The target was a helix-turn-helix protein from the Terrabacteria group.

Target sequence: MIKSEPRLWLIEKRGANNQQEVASKAGIDRSFYSQIENGSRNPSVNTAKKIAKALNFEWTLFFNQYGGDRQQ

Starting antibody Fv, numbered sequentially along each chain: VH: EVQLVESGGGLVQPGGSLKLSCAASGFTFSNYYMNWVRQAPGKGLEWVARILIKPLNYDTYYADSVKDRFTISRDDSKNTAYLQMNNLKTEDTAVYYCARADYSYGYSLDYWGQGTLVTVSS VL: QTVVTQEPSLTVSPGGTVTLTCGSSTGAVTARYLANWVQQKPGQAPRGLIGSTNKRLSGTPARFSGSLLGGKAALTLSGVQPEDEAEYYCLLWVPGRSVFGGGTKLTVL

All structures and binding effects described here were computed rather than measured.

## Candidate 1

Heavy-chain L56Y, in CDR-H2, was predicted to impair binding severely. The leucine had nestled against target W9, K13, F57 and L61, whereas the mutant could not be placed reliably. This largely hydrophobic patch may have lacked room for a rigid aromatic ring.

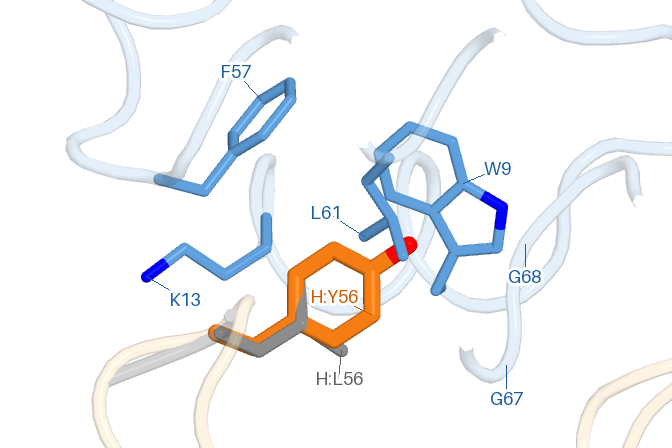
Heavy-chain L56Y is overlaid on the earlier pose, with the old side chain gray, the new one orange and target residues, including W9, K13, F57 and L61, blue. Here and below, any dashes link polar atoms that lie close in one sampled model; a bond that most other predictions lack is treated as absent in the text.

## Candidate 2

Heavy-chain Y107R, in CDR-H3, was predicted to be harmless but offered no advantage and was not kept. Arginine preserved contact with target L8 and E12 and the hydrogen bond to the L8 backbone. A salt bridge replaced the hydrogen bond to E12, apparently an even trade.

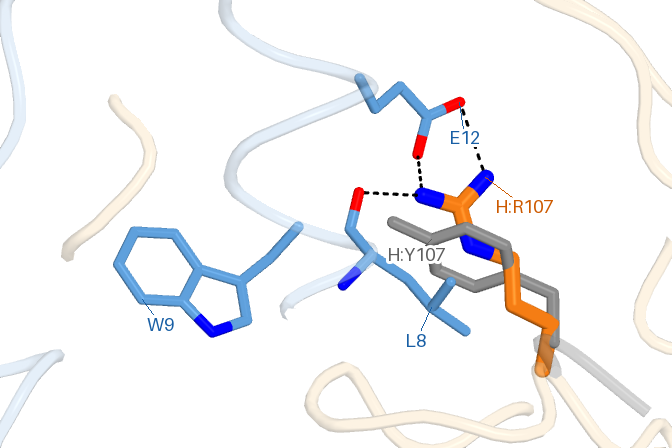
Heavy-chain Y107R is shown beside target L8, W9 and E12.

## Candidate 3

The pair of heavy-chain mutations D59E and Y107D was disfavored by the calculation. D59 had formed a salt bridge with target K13, and Y107 had engaged target L8 and E12; the mutant gave no dependable pose. Aspartate near E12 may have been repelled, although neither mutation was isolated.

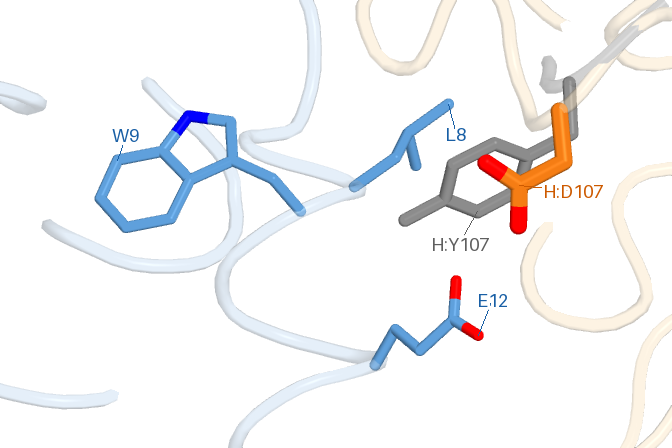
Heavy-chain Y107D appears with target L8, W9 and E12.

## Candidate 4

Light-chain Y33L, in CDR-L1, was predicted to improve binding and was carried forward. Neither side chain touched the target consistently, but the pose shifted, suggesting an indirect effect. Heavy-chain Y32 reached target G67, light-chain W93 reached target L8, and the light-chain G96 backbone hydrogen-bonded to target E12. In exchange, heavy-chain Y107 lost its bond to the target L8 backbone, and light-chain P95 left target G15.

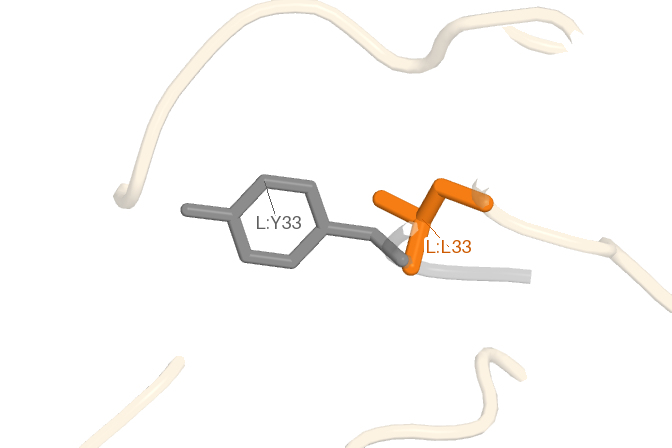
Light-chain Y33L is shown with no target residue close enough to draw.

## Candidate 5

With light-chain W93H, in CDR-L3, the modelled interaction became weaker. Tryptophan had covered target L8, I11 and E12, while histidine held no lasting contact, and the bond from light-chain G96 to target E12 disappeared. The smaller, more polar ring probably could not span this helical surface.

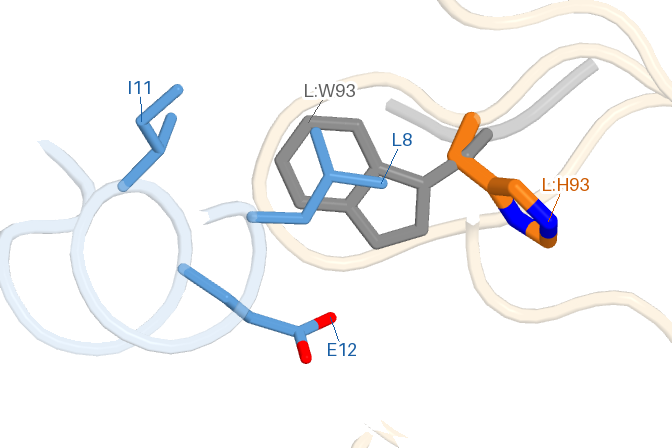
Light-chain W93H is drawn with target L8, I11 and E12.

## Candidate 6

Heavy-chain Y105R, in CDR-H3, left predicted binding essentially unchanged and was set aside. Tyrosine had only grazed target E5, and arginine found no stable partner despite its complementary charge.

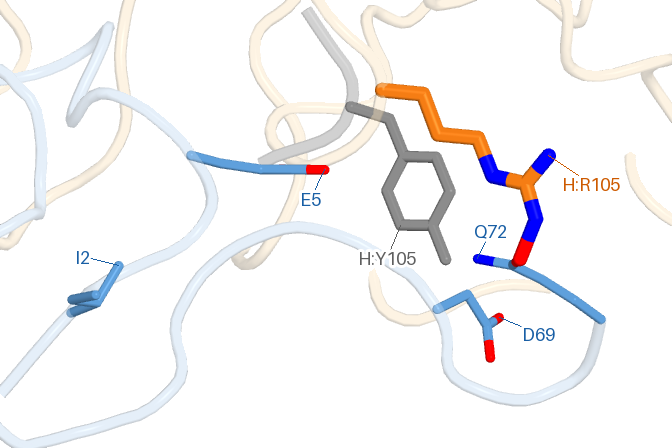
Heavy-chain Y105R appears with target I2, E5, D69 and Q72.

## Candidate 7

The calculation was indifferent to light-chain V94Y, in CDR-L3, which was not retained. Both residues merely brushed target E12, so the larger ring added no substantial contact.

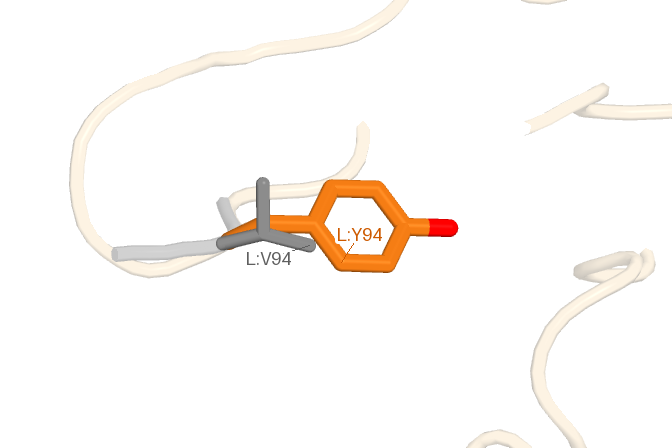
Light-chain V94Y is shown without target residues, none being within drawing range.

## Candidate 8

Heavy-chain Y105T and light-chain R97S together improved the modelled interface, and both entered the best design so far. Threonine gave up a marginal contact with target E5, while serine, like the CDR-L3 arginine it replaced, only skimmed target E12. These contacts did not explain the gain, and neither mutation could be credited alone.

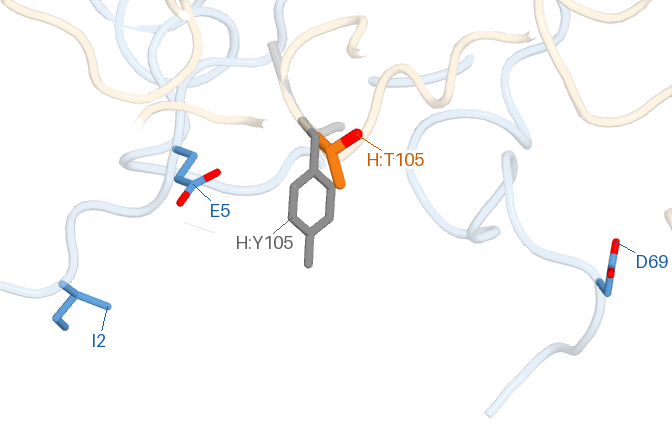
Heavy-chain Y105T is drawn with target I2, E5 and D69.

## Candidate 9

The reversion light-chain L33Y was predicted to be harmful. In the best design so far, leucine had come to rest against target P6 and L8, contacts that tyrosine did not maintain. Hydrogen bonds from heavy-chain N31 and N57 to target G67 and N56, respectively, were also lost. Although some packing was gained elsewhere, leucine again seemed to seat the antibody better.

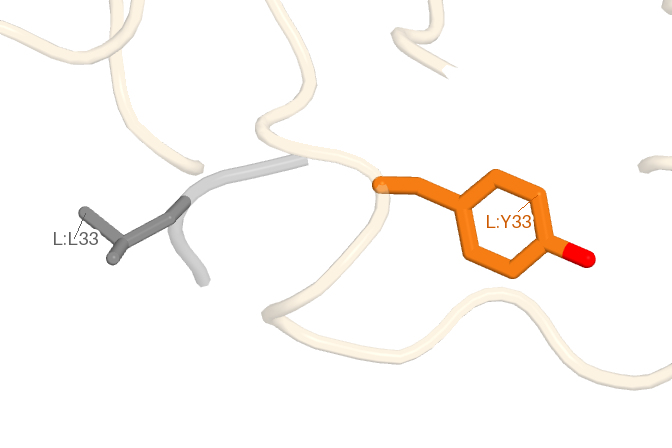
Light-chain L33Y is shown with the old binder overlaid on the new pose and no target residue near enough to draw.

## Candidate 10

When heavy-chain D59E was combined with light-chain P95V, the modelled interface deteriorated. Glutamate kept the salt bridge to target K13, while valine met target E12 instead of I11. Light-chain L33 lost target L8, and heavy-chain N57 lost a hydrogen bond to target N56. Removing proline may have loosened CDR-L3, but the longer acid could also have contributed.

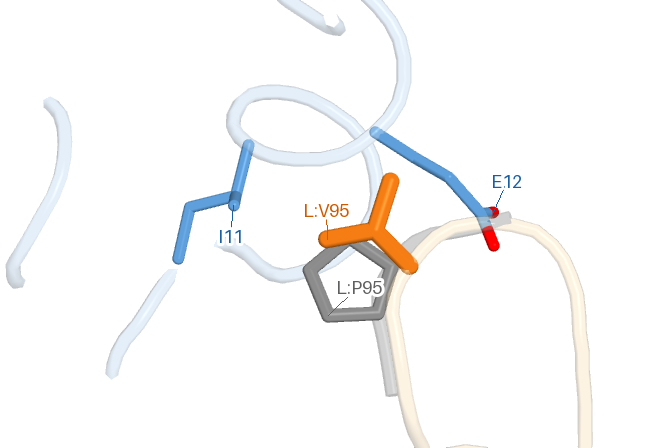
Light-chain P95V appears beside target I11 and E12.

## Candidate 11

Heavy-chain L56Y, now applied to the updated design, was strongly disfavored by the calculation. Leucine had fitted against target W9, F57 and L61, and tyrosine again yielded no trustworthy pose. The same outcome in two backgrounds suggested a local limit on size or shape.

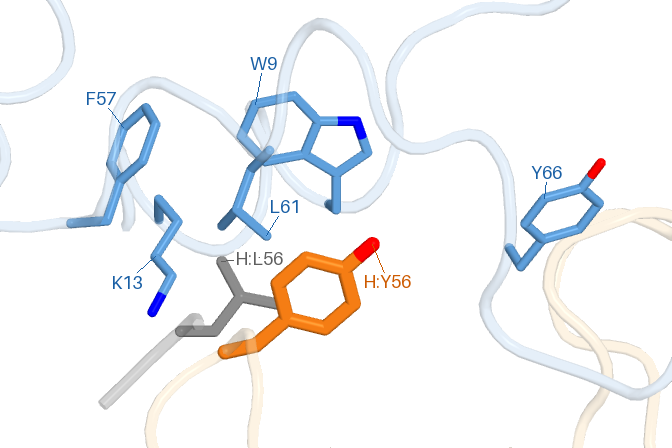
Heavy-chain L56Y is shown among target W9, K13, F57, L61 and Y66.

## Candidate 12

Light-chain W93Y made the modelled interaction much weaker. Tyrosine kept contact with target E12 but not L8 or I11, and light-chain G96 lost its hydrogen bond to E12. As with histidine, a single ring seemed unable to replace the broad indole, though the contacts did not explain the larger penalty.

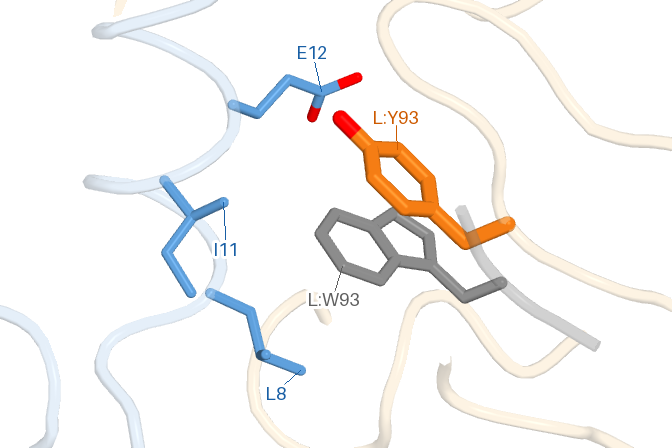
Light-chain W93Y is drawn with target L8, I11 and E12.

## Candidate 13

Light-chain R32Y, in CDR-L1, was predicted to be neutral and was not adopted. A salt bridge with target E5 gave way to nonpolar contacts with target P6 and I11, while light-chain L34 replaced L33 against target L8. Gains and losses apparently cancelled.

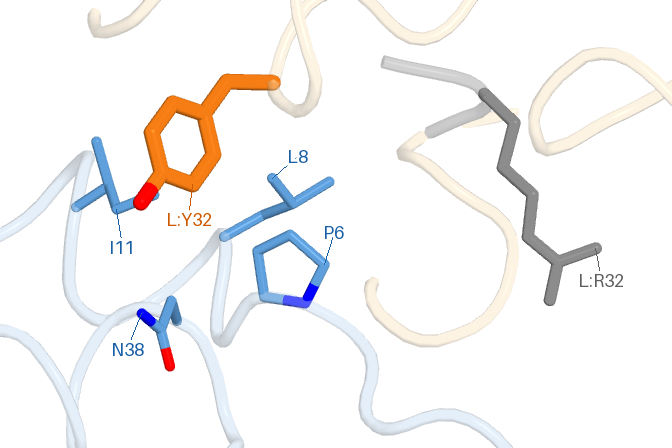
Light-chain R32Y appears with target P6, L8, I11 and N38, with the old binder overlaid on the new pose.

## Candidate 14

Heavy-chain P55R, in CDR-H2, was predicted to impair binding. Arginine kept proline's contacts with target E58 and L61 and added hydrogen bonds to T60 and N64, but lost Y66. Heavy-chain I53 also left target Y66, and heavy-chain N31 and Y32 lost bonds to the target backbone at G67 and G68. The new bonds apparently could not compensate for releasing this loop.

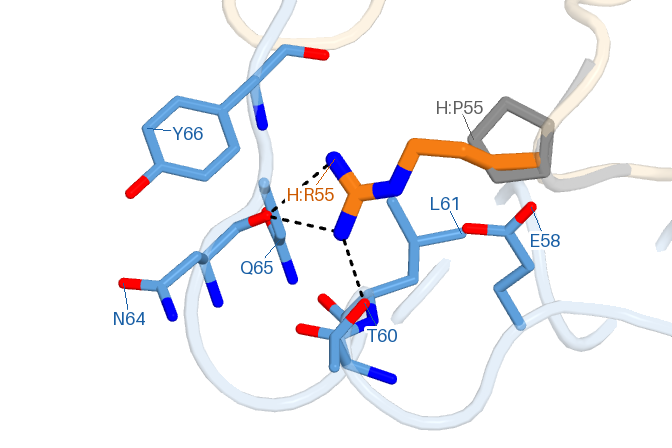
Heavy-chain P55R is shown with target E58, T60, L61, N64, Q65 and Y66.

## Candidate 15

Heavy-chain N57R, in CDR-H2, was predicted to be helpful and joined the best design so far. Asparagine had hydrogen-bonded to the side chain and backbone of target N56. Arginine kept the side-chain bond, lay along target N56 and F57, and formed a salt bridge with target E58. Its reach and positive charge probably suited this acidic spot.

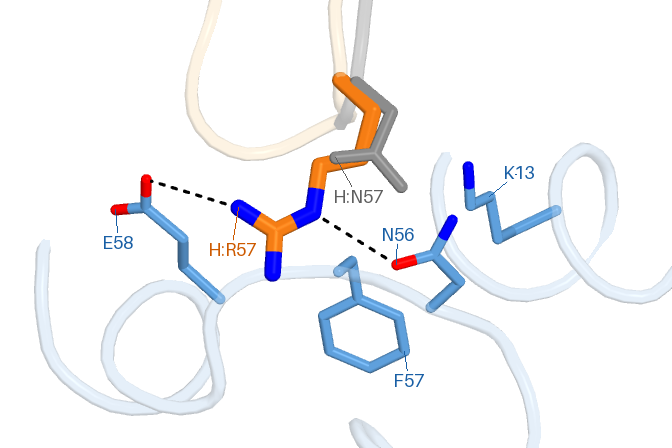
Heavy-chain N57R is drawn beside target K13, N56, F57 and E58.

## Candidate 16

With heavy-chain P55N, the modelled interface deteriorated sharply. Asparagine retained the backbone hydrogen bond to target E58 and contact with E58 and L61, but lost Y66, while heavy-chain Y32 left target G67. Both replacements thus gave up Y66, suggesting that proline's rigid, nonpolar ring helped hold that loop.

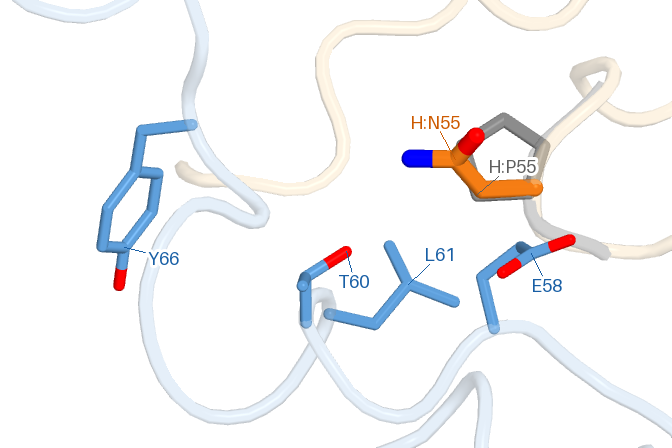
Heavy-chain P55N appears with target E58, T60, L61 and Y66.

## Candidate 17

Light-chain K55R, in CDR-L2, made little difference to predicted binding and was not kept. Lysine's salt bridge with target E5 vanished, and arginine formed no persistent contact, implying that this ion pair contributed little.

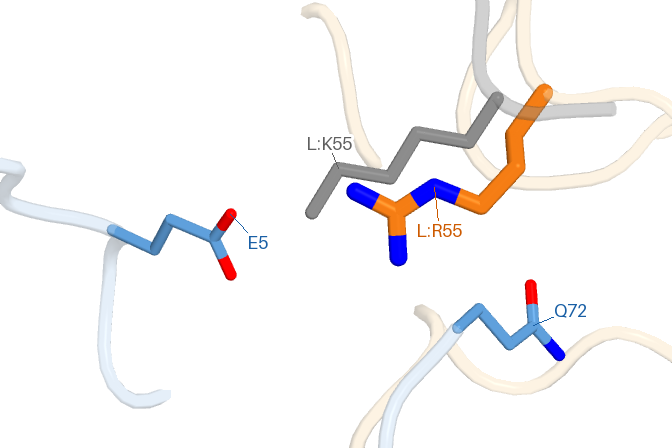
Light-chain K55R is shown with target E5 and Q72.

## Candidate 18

Combining the heavy-chain mutations R57N and S104T weakened the modelled interaction. Asparagine only grazed target K13 and N56, giving up arginine's hydrogen bond, packing and salt bridge to target E58. Heavy-chain position 104 stayed peripheral, brushing target E5 and Y66 instead of E5 and R70. The reversion was the likelier cause given candidate 15, although S104T was not tested alone.

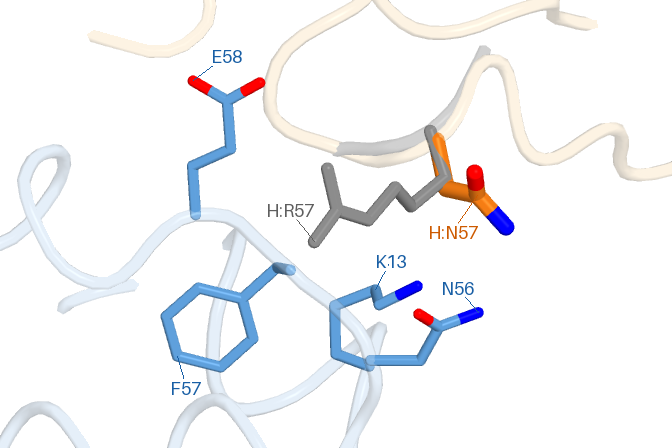
Heavy-chain R57N is drawn with target K13, N56, F57 and E58.

## Final design and target preferences

Candidate 15 was the best overall, carrying heavy-chain N57R and Y105T and light-chain Y33L and R97S. It was predicted to bind far better than the starting design, with moderate confidence in the modelled interface.

Final sequence: VH: EVQLVESGGGLVQPGGSLKLSCAASGFTFSNYYMNWVRQAPGKGLEWVARILIKPLRYDTYYADSVKDRFTISRDDSKNTAYLQMNNLKTEDTAVYYCARADYSTGYSLDYWGQGTLVTVSS VL: QTVVTQEPSLTVSPGGTVTLTCGSSTGAVTARLLANWVQQKPGQAPRGLIGSTNKRLSGTPARFSGSLLGGKAALTLSGVQPEDEAEYYCLLWVPGSSVFGGGTKLTVL

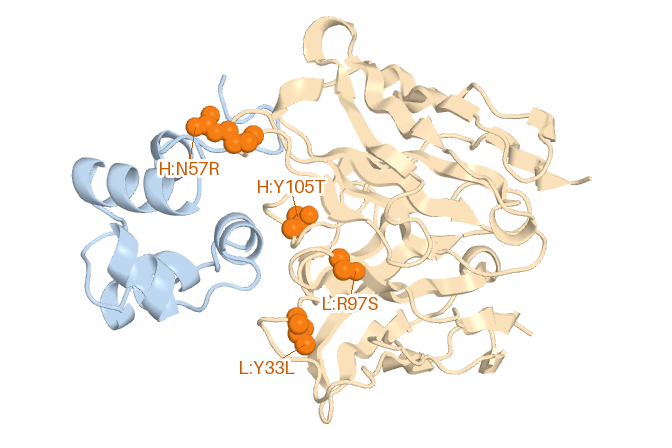
The final complex is shown with the target pale blue, the binder pale orange and side chains that differ from the start as orange spheres.

The predictions favored a close nonpolar fit at two patches. One called for the broad ring of light-chain W93 across target L8, I11 and E12. The other called for compact heavy-chain P55 and L56 against target W9, L61 and Y66. Leucine was also preferred to tyrosine at light-chain position 33, possibly through its effect on the pose.

Around these patches, the favored model paired opposite charges: heavy-chain R50, R57 and D59 with target E12, E58 and K13, respectively. Heavy-chain T28, N31, Y32 and Y103 held the target loop from Y66 to D69. Heavy-chain position 107 accepted tyrosine or arginine, both able to contact target L8 and bond to E12, whereas individual salt bridges to target E5 appeared dispensable.

The calculations argued against smaller rings at light-chain position 93, tyrosine at heavy-chain position 56 and polar replacements for heavy-chain P55, even one that added hydrogen bonds. More tentatively, since it was tried only in a pair, they disfavored an acid at heavy-chain position 107 facing target E12.